# Side-chain substitutions in a nanobody against a Tetrasphaera DUF3515 family protein

Target, a DUF3515 family protein from Tetrasphaera (possibly a single domain of it): MASPLTACGNGSVGLAVPSHAGAAACARMPWPTALGELTARSTDPADPAVAAWGDPAVIARCGLTPPGPTTDPCITVDGTDWIIRELSDGAAFTTFGTDPAVEVLIPRAYAPEPMLLTDFDAAVATLPTTGRRCVGKSAG

Starting nanobody, numbered sequentially along the chain: EVQLVESGGGLVQAGESLRLSCAASGSISGASLLGWYRQPPGKQREGVAAITSDGGTYYAESVKGRFAISKANAKNTVYLQMNSLRPEDTAVYYCKVYRDFGVYWGQGTQVTVSS

Predicted starting complex, target first:
Amino acid sequence: MASPLTACGNGSVGLAVPSHAGAAACARMPWPTALGELTARSTDPADPAVAAWGDPAVIARCGLTPPGPTTDPCITVDGTDWIIRELSDGAAFTTFGTDPAVEVLIPRAYAPEPMLLTDFDAAVATLPTTGRRCVGKSAG
Amino acid sequence: EVQLVESGGGLVQAGESLRLSCAASGSISGASLLGWYRQPPGKQREGVAAITSDGGTYYAESVKGRFAISKANAKNTVYLQMNSLRPEDTAVYYCKVYRDFGVYWGQGTQVTVSS
């Protein structure tokens, strides 16, 4: 086996594995192999329910408790509802209507952040649905 | 298939405004994401502004507060209002439309901001 050509320059991405990452739905998440121009990175701990790309890292995690009703903004991207939580250094996007939920953290460096969400359509489509949709918007 | 034609570029002085238009040959009301990208001279293409299917708007930090994206579904047109232009905004600006079965780009329109 040849040595990695990239010299493993990015290192592992430290993250927390969600409480329900062991759910069957998270065991074979078809995470994108690349996220736009961003290449996949290893995570610490390694788990099929989590994935990371780029530097600074975009982080995806499967296994969150589905969010309840909220006043946070909600957007629809390719039929998937995402609740948006603005952060000082980026944004968090959490699926609404899947169980378990997926969260994607996107650093500000990649704004406009929603442009990356379309790469997650195949992954989130494999998740069981609750049948619920975002019906209101906080910024309507 | 959707064809996109950008217009509104040109040469302006720093501090001036331009409005870019992107006319689509087909409906944009079903597009999941519409946006503007730019490619500065000698640099990689970068995202500028995006508007989602429900009307939410998102901006690169370098343009937030100066640029505004909008769309007119009845006219199949996406707009970028660019205020307080700076020399670093000099780039070819591209419209992008993401649909269920493809990603469509325009040919680009040059914006040059002189100091």

All structures and binding effects described here were predicted by computation, not measured.

1. The nanobody mutant A50G/Y58T/Y98F gave a large predicted loss and was set aside. In the starting design, A50 lay against target P112 and M115, Y58 covered target I75, I84, P112 and P114, and Y98 rested on target T118. The mutant could not be placed reliably on the target, so its contacts are unknown. Removing the ring at 58 and the methyl group at 50 plausibly cost nonpolar packing, although the substitutions were not tested separately.

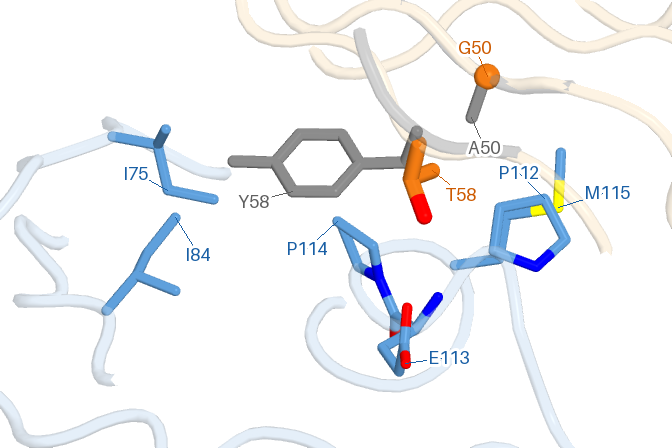
Y58T and A50G laid onto the earlier pose near target I75, I84, P112, P114 and M115, with old side chains gray, new ones orange and target residues blue. Each close-up shows one of several predicted models, with close polar atoms joined by dashes; a bond that most other predictions lack is treated as absent in the text.

2. Predicted affinity increased with D54G/F101G/V103S, which became the parent sequence. Glycine at 54 gave up a salt bridge to target K137, so that ion pair appeared dispensable. In CDR3, F101 had made no lasting contact, whereas the backbone of G101 formed a hydrogen bond to target D78, perhaps because glycine let the loop approach more closely. Position 103 stayed out of the interface. Binder S32 also gained a hydrogen bond to the D78 backbone, and both S32 and Y98 settled against target V77.

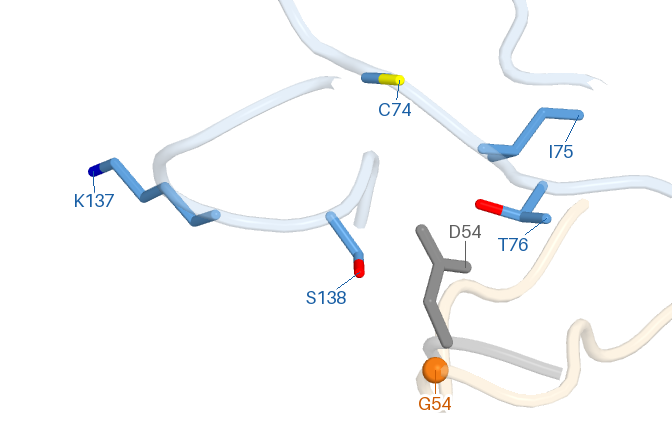
D54G beside target I75, T76, K137 and S138.

3. S53A/G56A/Y58F brought a further predicted gain and was carried forward. Position 53 lost a marginal contact with target T76, while the new methyl group at 56 brushed target I75 and A139. F58 covered the same residues as the tyrosine had: target I75, I84, P112 and P114. A ring without a hydroxyl may suit this nonpolar patch, but the gain belongs to the three CDR2 substitutions together.

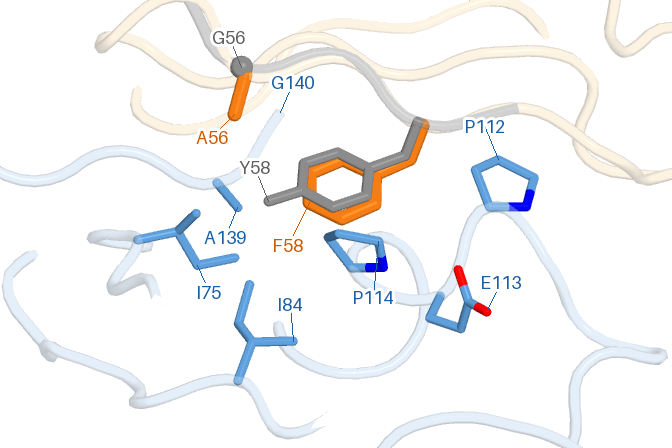
Y58F and G56A near target I75, I84, P112, P114 and A139.

4. Y98S alone was expected to hurt binding and was not kept. In the parent sequence, this CDR3 tyrosine packed against target V77, D78, T118 and D121, with hydrogen bonds to D121 and the T118 backbone. Serine retained only the packing on T118. Binder G101 also lost its bond to target D78, though S32 gained one. Serine has a hydroxyl too, but evidently lacked the reach and surface to bridge the target's strand and helix.

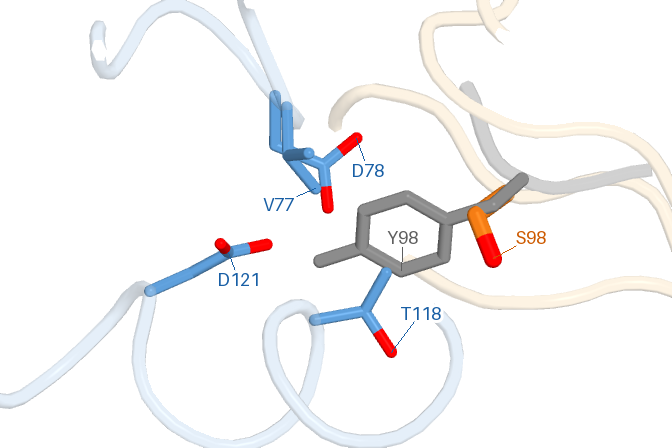
Y98S among target V77, D78, T118 and D121.

5. G102R left predicted affinity essentially unchanged, and the parent sequence was retained. Neither glycine nor arginine at this CDR3 position made a persistent target contact, so the added charge apparently had no partner.

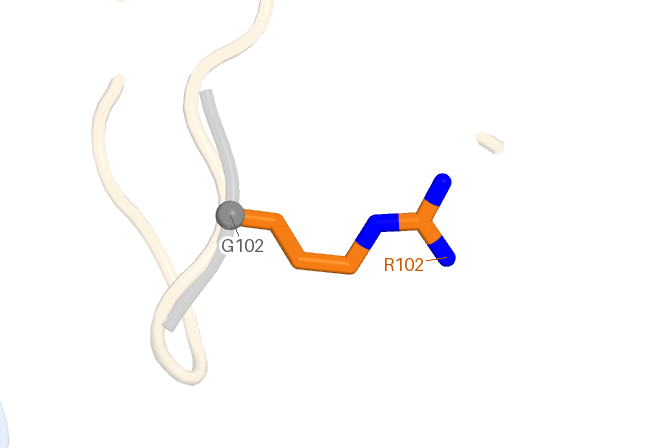
G102R, with no target residue close enough to be drawn.

6. With T52R/Y59D/R99Q, predicted affinity decreased, and the mutant was dropped. T52 in CDR2 had rested on target I75; arginine reached both I75 and P73, and the nanobody shifted its pose. Binder S32 moved from target V77 and D78 to T76, exchanging its backbone hydrogen bond as it went. Position 59 still grazed target A111 and P112, while 99 lost a faint contact with D78. A long, charged side chain on a nonpolar surface may have prompted the shift, though the other substitutions could have contributed.

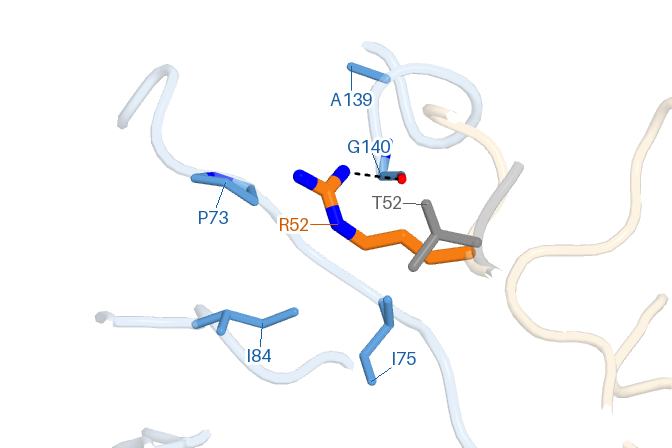
T52R near target P73, I75 and I84, with the old binder laid onto the new pose.

7. G35I/Y59G/R99H also produced a predicted loss and was discarded. Isoleucine at 35 in CDR1 packed against target M115, which glycine had only skimmed. However, binder L33 and A50 lost their hold on that methionine, and Y98 lost its hydrogen bond to the target T118 backbone. The added bulk may have displaced existing packing. G59 remained at the fringe of target A111 and P112, and H99 lacked the arginine's light contact with D78.

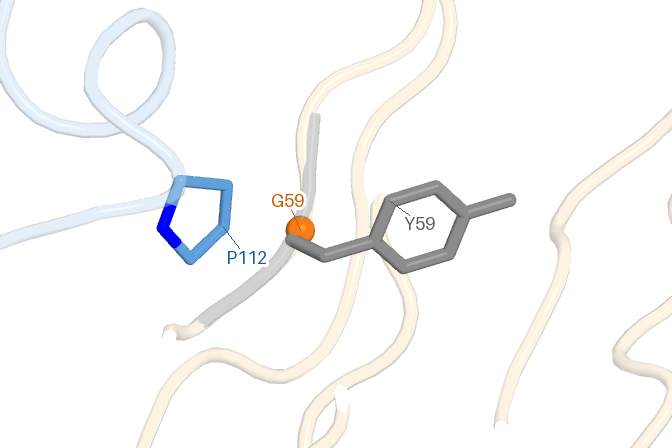
Y59G beside target P112.

8. S32A/F58T/Y59I was expected to hurt binding severely and was not adopted. No dependable pose emerged. Alanine removed the hydroxyl of S32, a CDR1 residue that had hydrogen-bonded to the target D78 backbone, and threonine replaced the ring spanning target I75, I84, P112 and P114. Y59 had been only peripheral. Threonine at 58 was shared with mutant 1, which suggests, without isolating the cause, that a small polar residue serves this patch poorly.

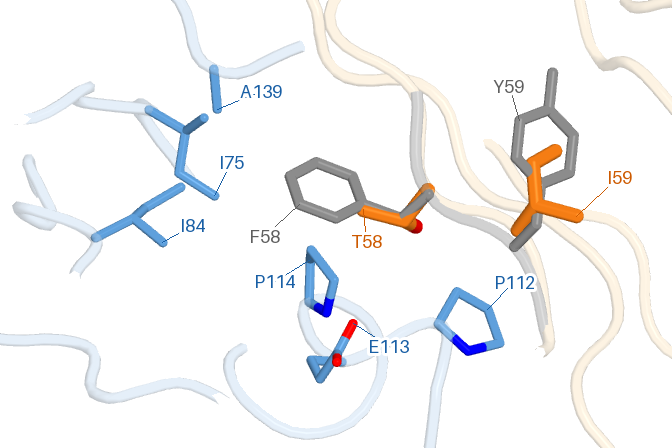
F58T and Y59I laid onto the earlier pose near target I75, I84, P112 and P114.

9. Predicted affinity fell sharply with A56S/F58Y/S103A, leaving the parent sequence in place. Y58 kept target P112 and P114 but lost I75 and I84, while S56 only brushed I75 and position 103 remained uninvolved. Binder S32 lost packing on target D78, and Y98 its bond to the T118 backbone. A new hydrogen bond from framework Q44 to target E37 did not compensate. Tyrosine had covered the whole patch in the starting design, so the trouble may have been the combination of hydroxyls at 56 and 58.

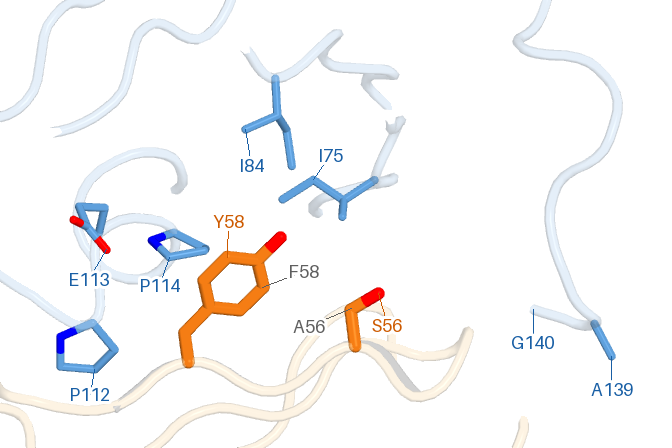
F58Y and A56S near target I75, I84, P112, P114 and A139.

10. The CDR1 substitution I28T gave a predicted loss and was rejected. Neither residue had a stable contact with the target, yet binder Y98 lost its packing on target D78 and its hydrogen bonds to T118 and D121. Isoleucine may support the binding loops from within the nanobody, but the contacts do not show how the effect spread.

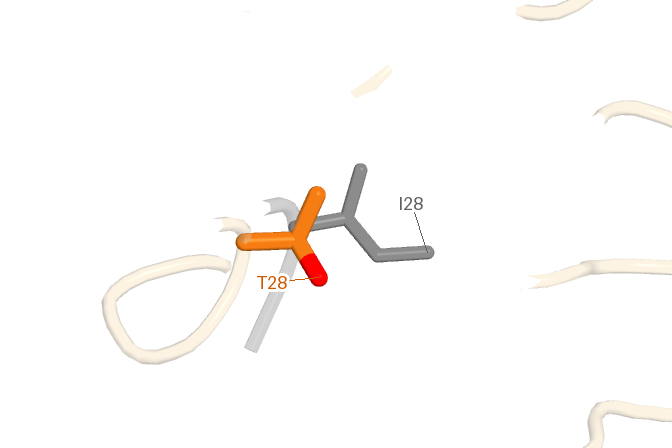
I28T, with no target residue near enough to be shown.

11. A large predicted loss followed G54S/T57Y/R99K, which was likewise left behind. S54 came lightly against target I75 and T76, where glycine had made no steady contact. Position 57 stayed clear of the target, and K99 lost the arginine's slight contact with D78. These small differences do not explain so large an effect.

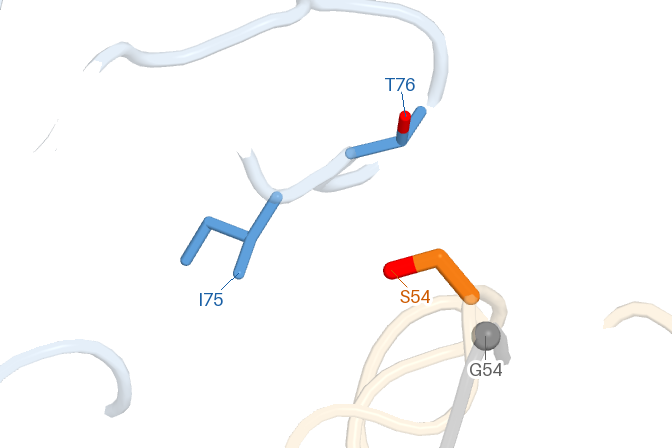
G54S next to target I75 and T76.

12. A56L was expected to help, and it became the parent sequence. Alanine had grazed target I75 and A139; leucine extended lightly over P73, C74, I75 and I84. Binder L33 gained packing on target V77, although S32 lost its packing on D78 and F58 on I75. The larger nonpolar side chain probably covered more of this hydrophobic surface, even without close packing.

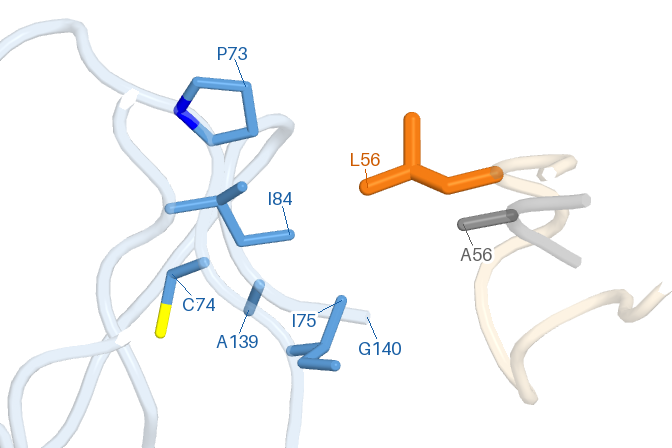
A56L near target P73, C74, I75, I84 and A139.

13. Predicted affinity increased with T52M, and this substitution was kept too. Threonine had packed only on target I75, whereas methionine reached P114 as well. Binder L56 and F58 now both packed on I75. In exchange, L33 left target V77 and A50 left P112, while framework K64 moved away from the like charge of target R108. Methionine is long and flexible, like the arginine of mutant 6, but uncharged, which probably suited the space between I75 and P114.

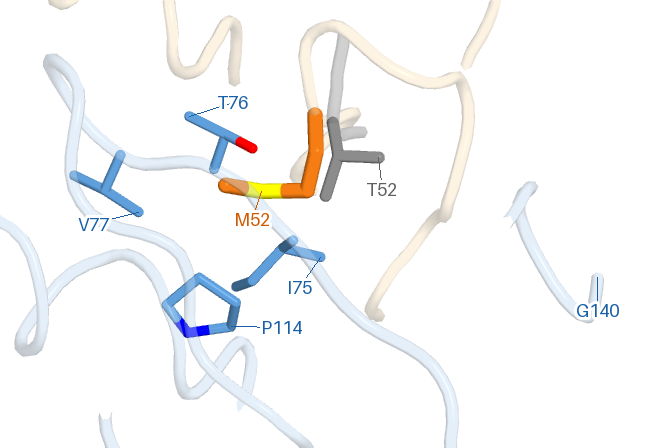
T52M near target I75, T76, V77 and P114.

14. M52T/G54A/L56S caused a steep decrease in predicted affinity and was not retained. T52 kept target I75 but lost P114, S56 merely grazed I75, and A54 made no lasting contact. Renewed packing of binder A50 on target P112 and Y98 on D78 did not make up the difference. The mutant removed both nonpolar side chains that had been favorable individually, which probably accounts for much of the loss.

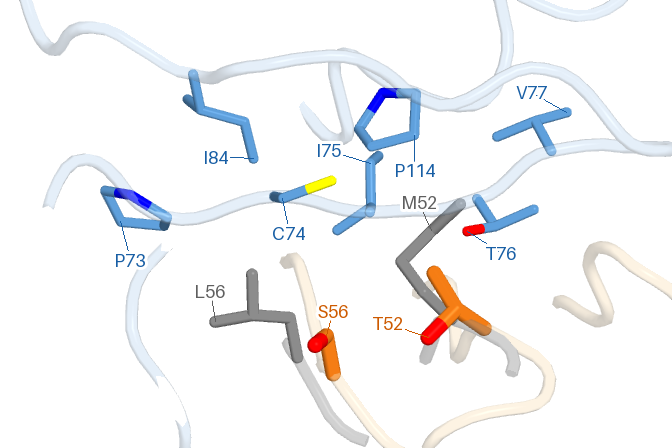
M52T and L56S near target P73, I75, I84 and P114.

15. F58L/Y59L/Y98F was expected to hurt greatly, so the parent sequence stood. Leucine at 58 held target P112 and P114 but not I75 or I84; binder M52 also lost P114, and L56 lost I75. L59 only brushed target P112. F98 packed on target D78, T118 and D121, but lost V77 and the tyrosine's hydrogen bonds. Hydrophobicity alone seemed insufficient, with ring size at 58 and the hydroxyl at 98 both plausible causes.

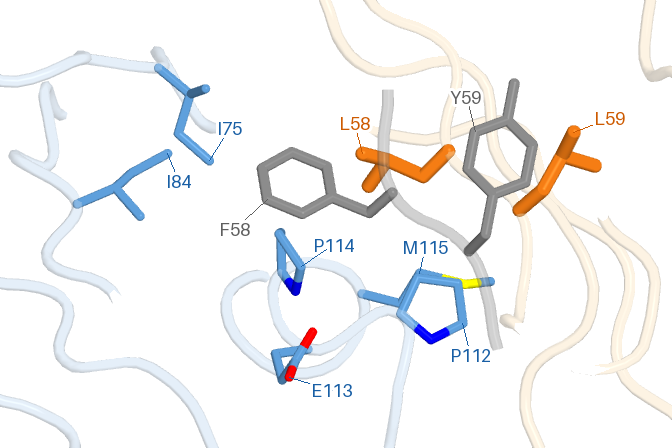
F58L and Y59L near target I75, I84, P112, P114 and M115.

The best design overall was mutant 13, carrying T52M/S53A/D54G/G56L/Y58F/F101G/V103S. It showed a large predicted gain over the start and a confidently modelled interface.

Final sequence: EVQLVESGGGLVQAGESLRLSCAASGSISGASLLGWYRQPPGKQREGVAAIMAGGLTFYAESVKGRFAISKANAKNTVYLQMNSLRPEDTAVYYCKVYRDGGSYWGQGTQVTVSS

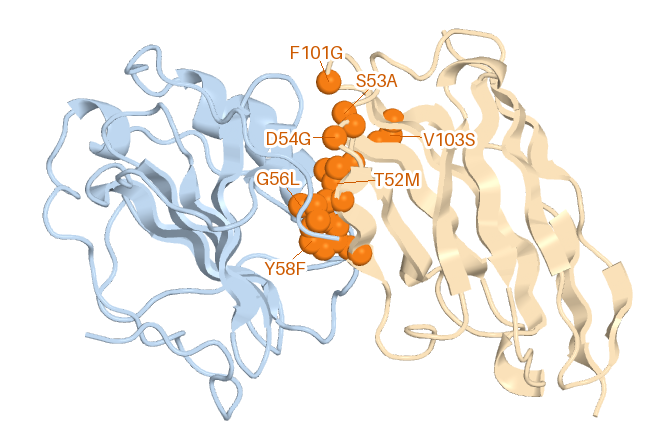
The final complex, with the target pale blue, the binder pale orange and side chains that differ from the start as orange spheres.

For this target, the predictions favor nonpolar coverage of I75, I84, P112 and P114, supplied by an aromatic ring at binder position 58 and long, uncharged side chains at 52 and 56, as in F58, M52 and L56. Beside these, binder L33, Y37 and A50 enclose target M115. Tyrosine is favored at 98, where it packs on target V77 and hydrogen-bonds to T118 and D121. Binder S32 and the G101 backbone provide hydrogen bonds at target D78, while framework Q44 and E61 pair with target E37 and R108.

The predictions argue against serine at 98 and threonine at the noncontacting position 28, each unfavorable alone. On the weaker evidence of combined substitutions, they also disfavor smaller side chains at 58, serine at 56, arginine at 52, added bulk at 35 and phenylalanine at 98. Every mutant altering Y59 or R99 gave a predicted loss, although neither position was tested by itself.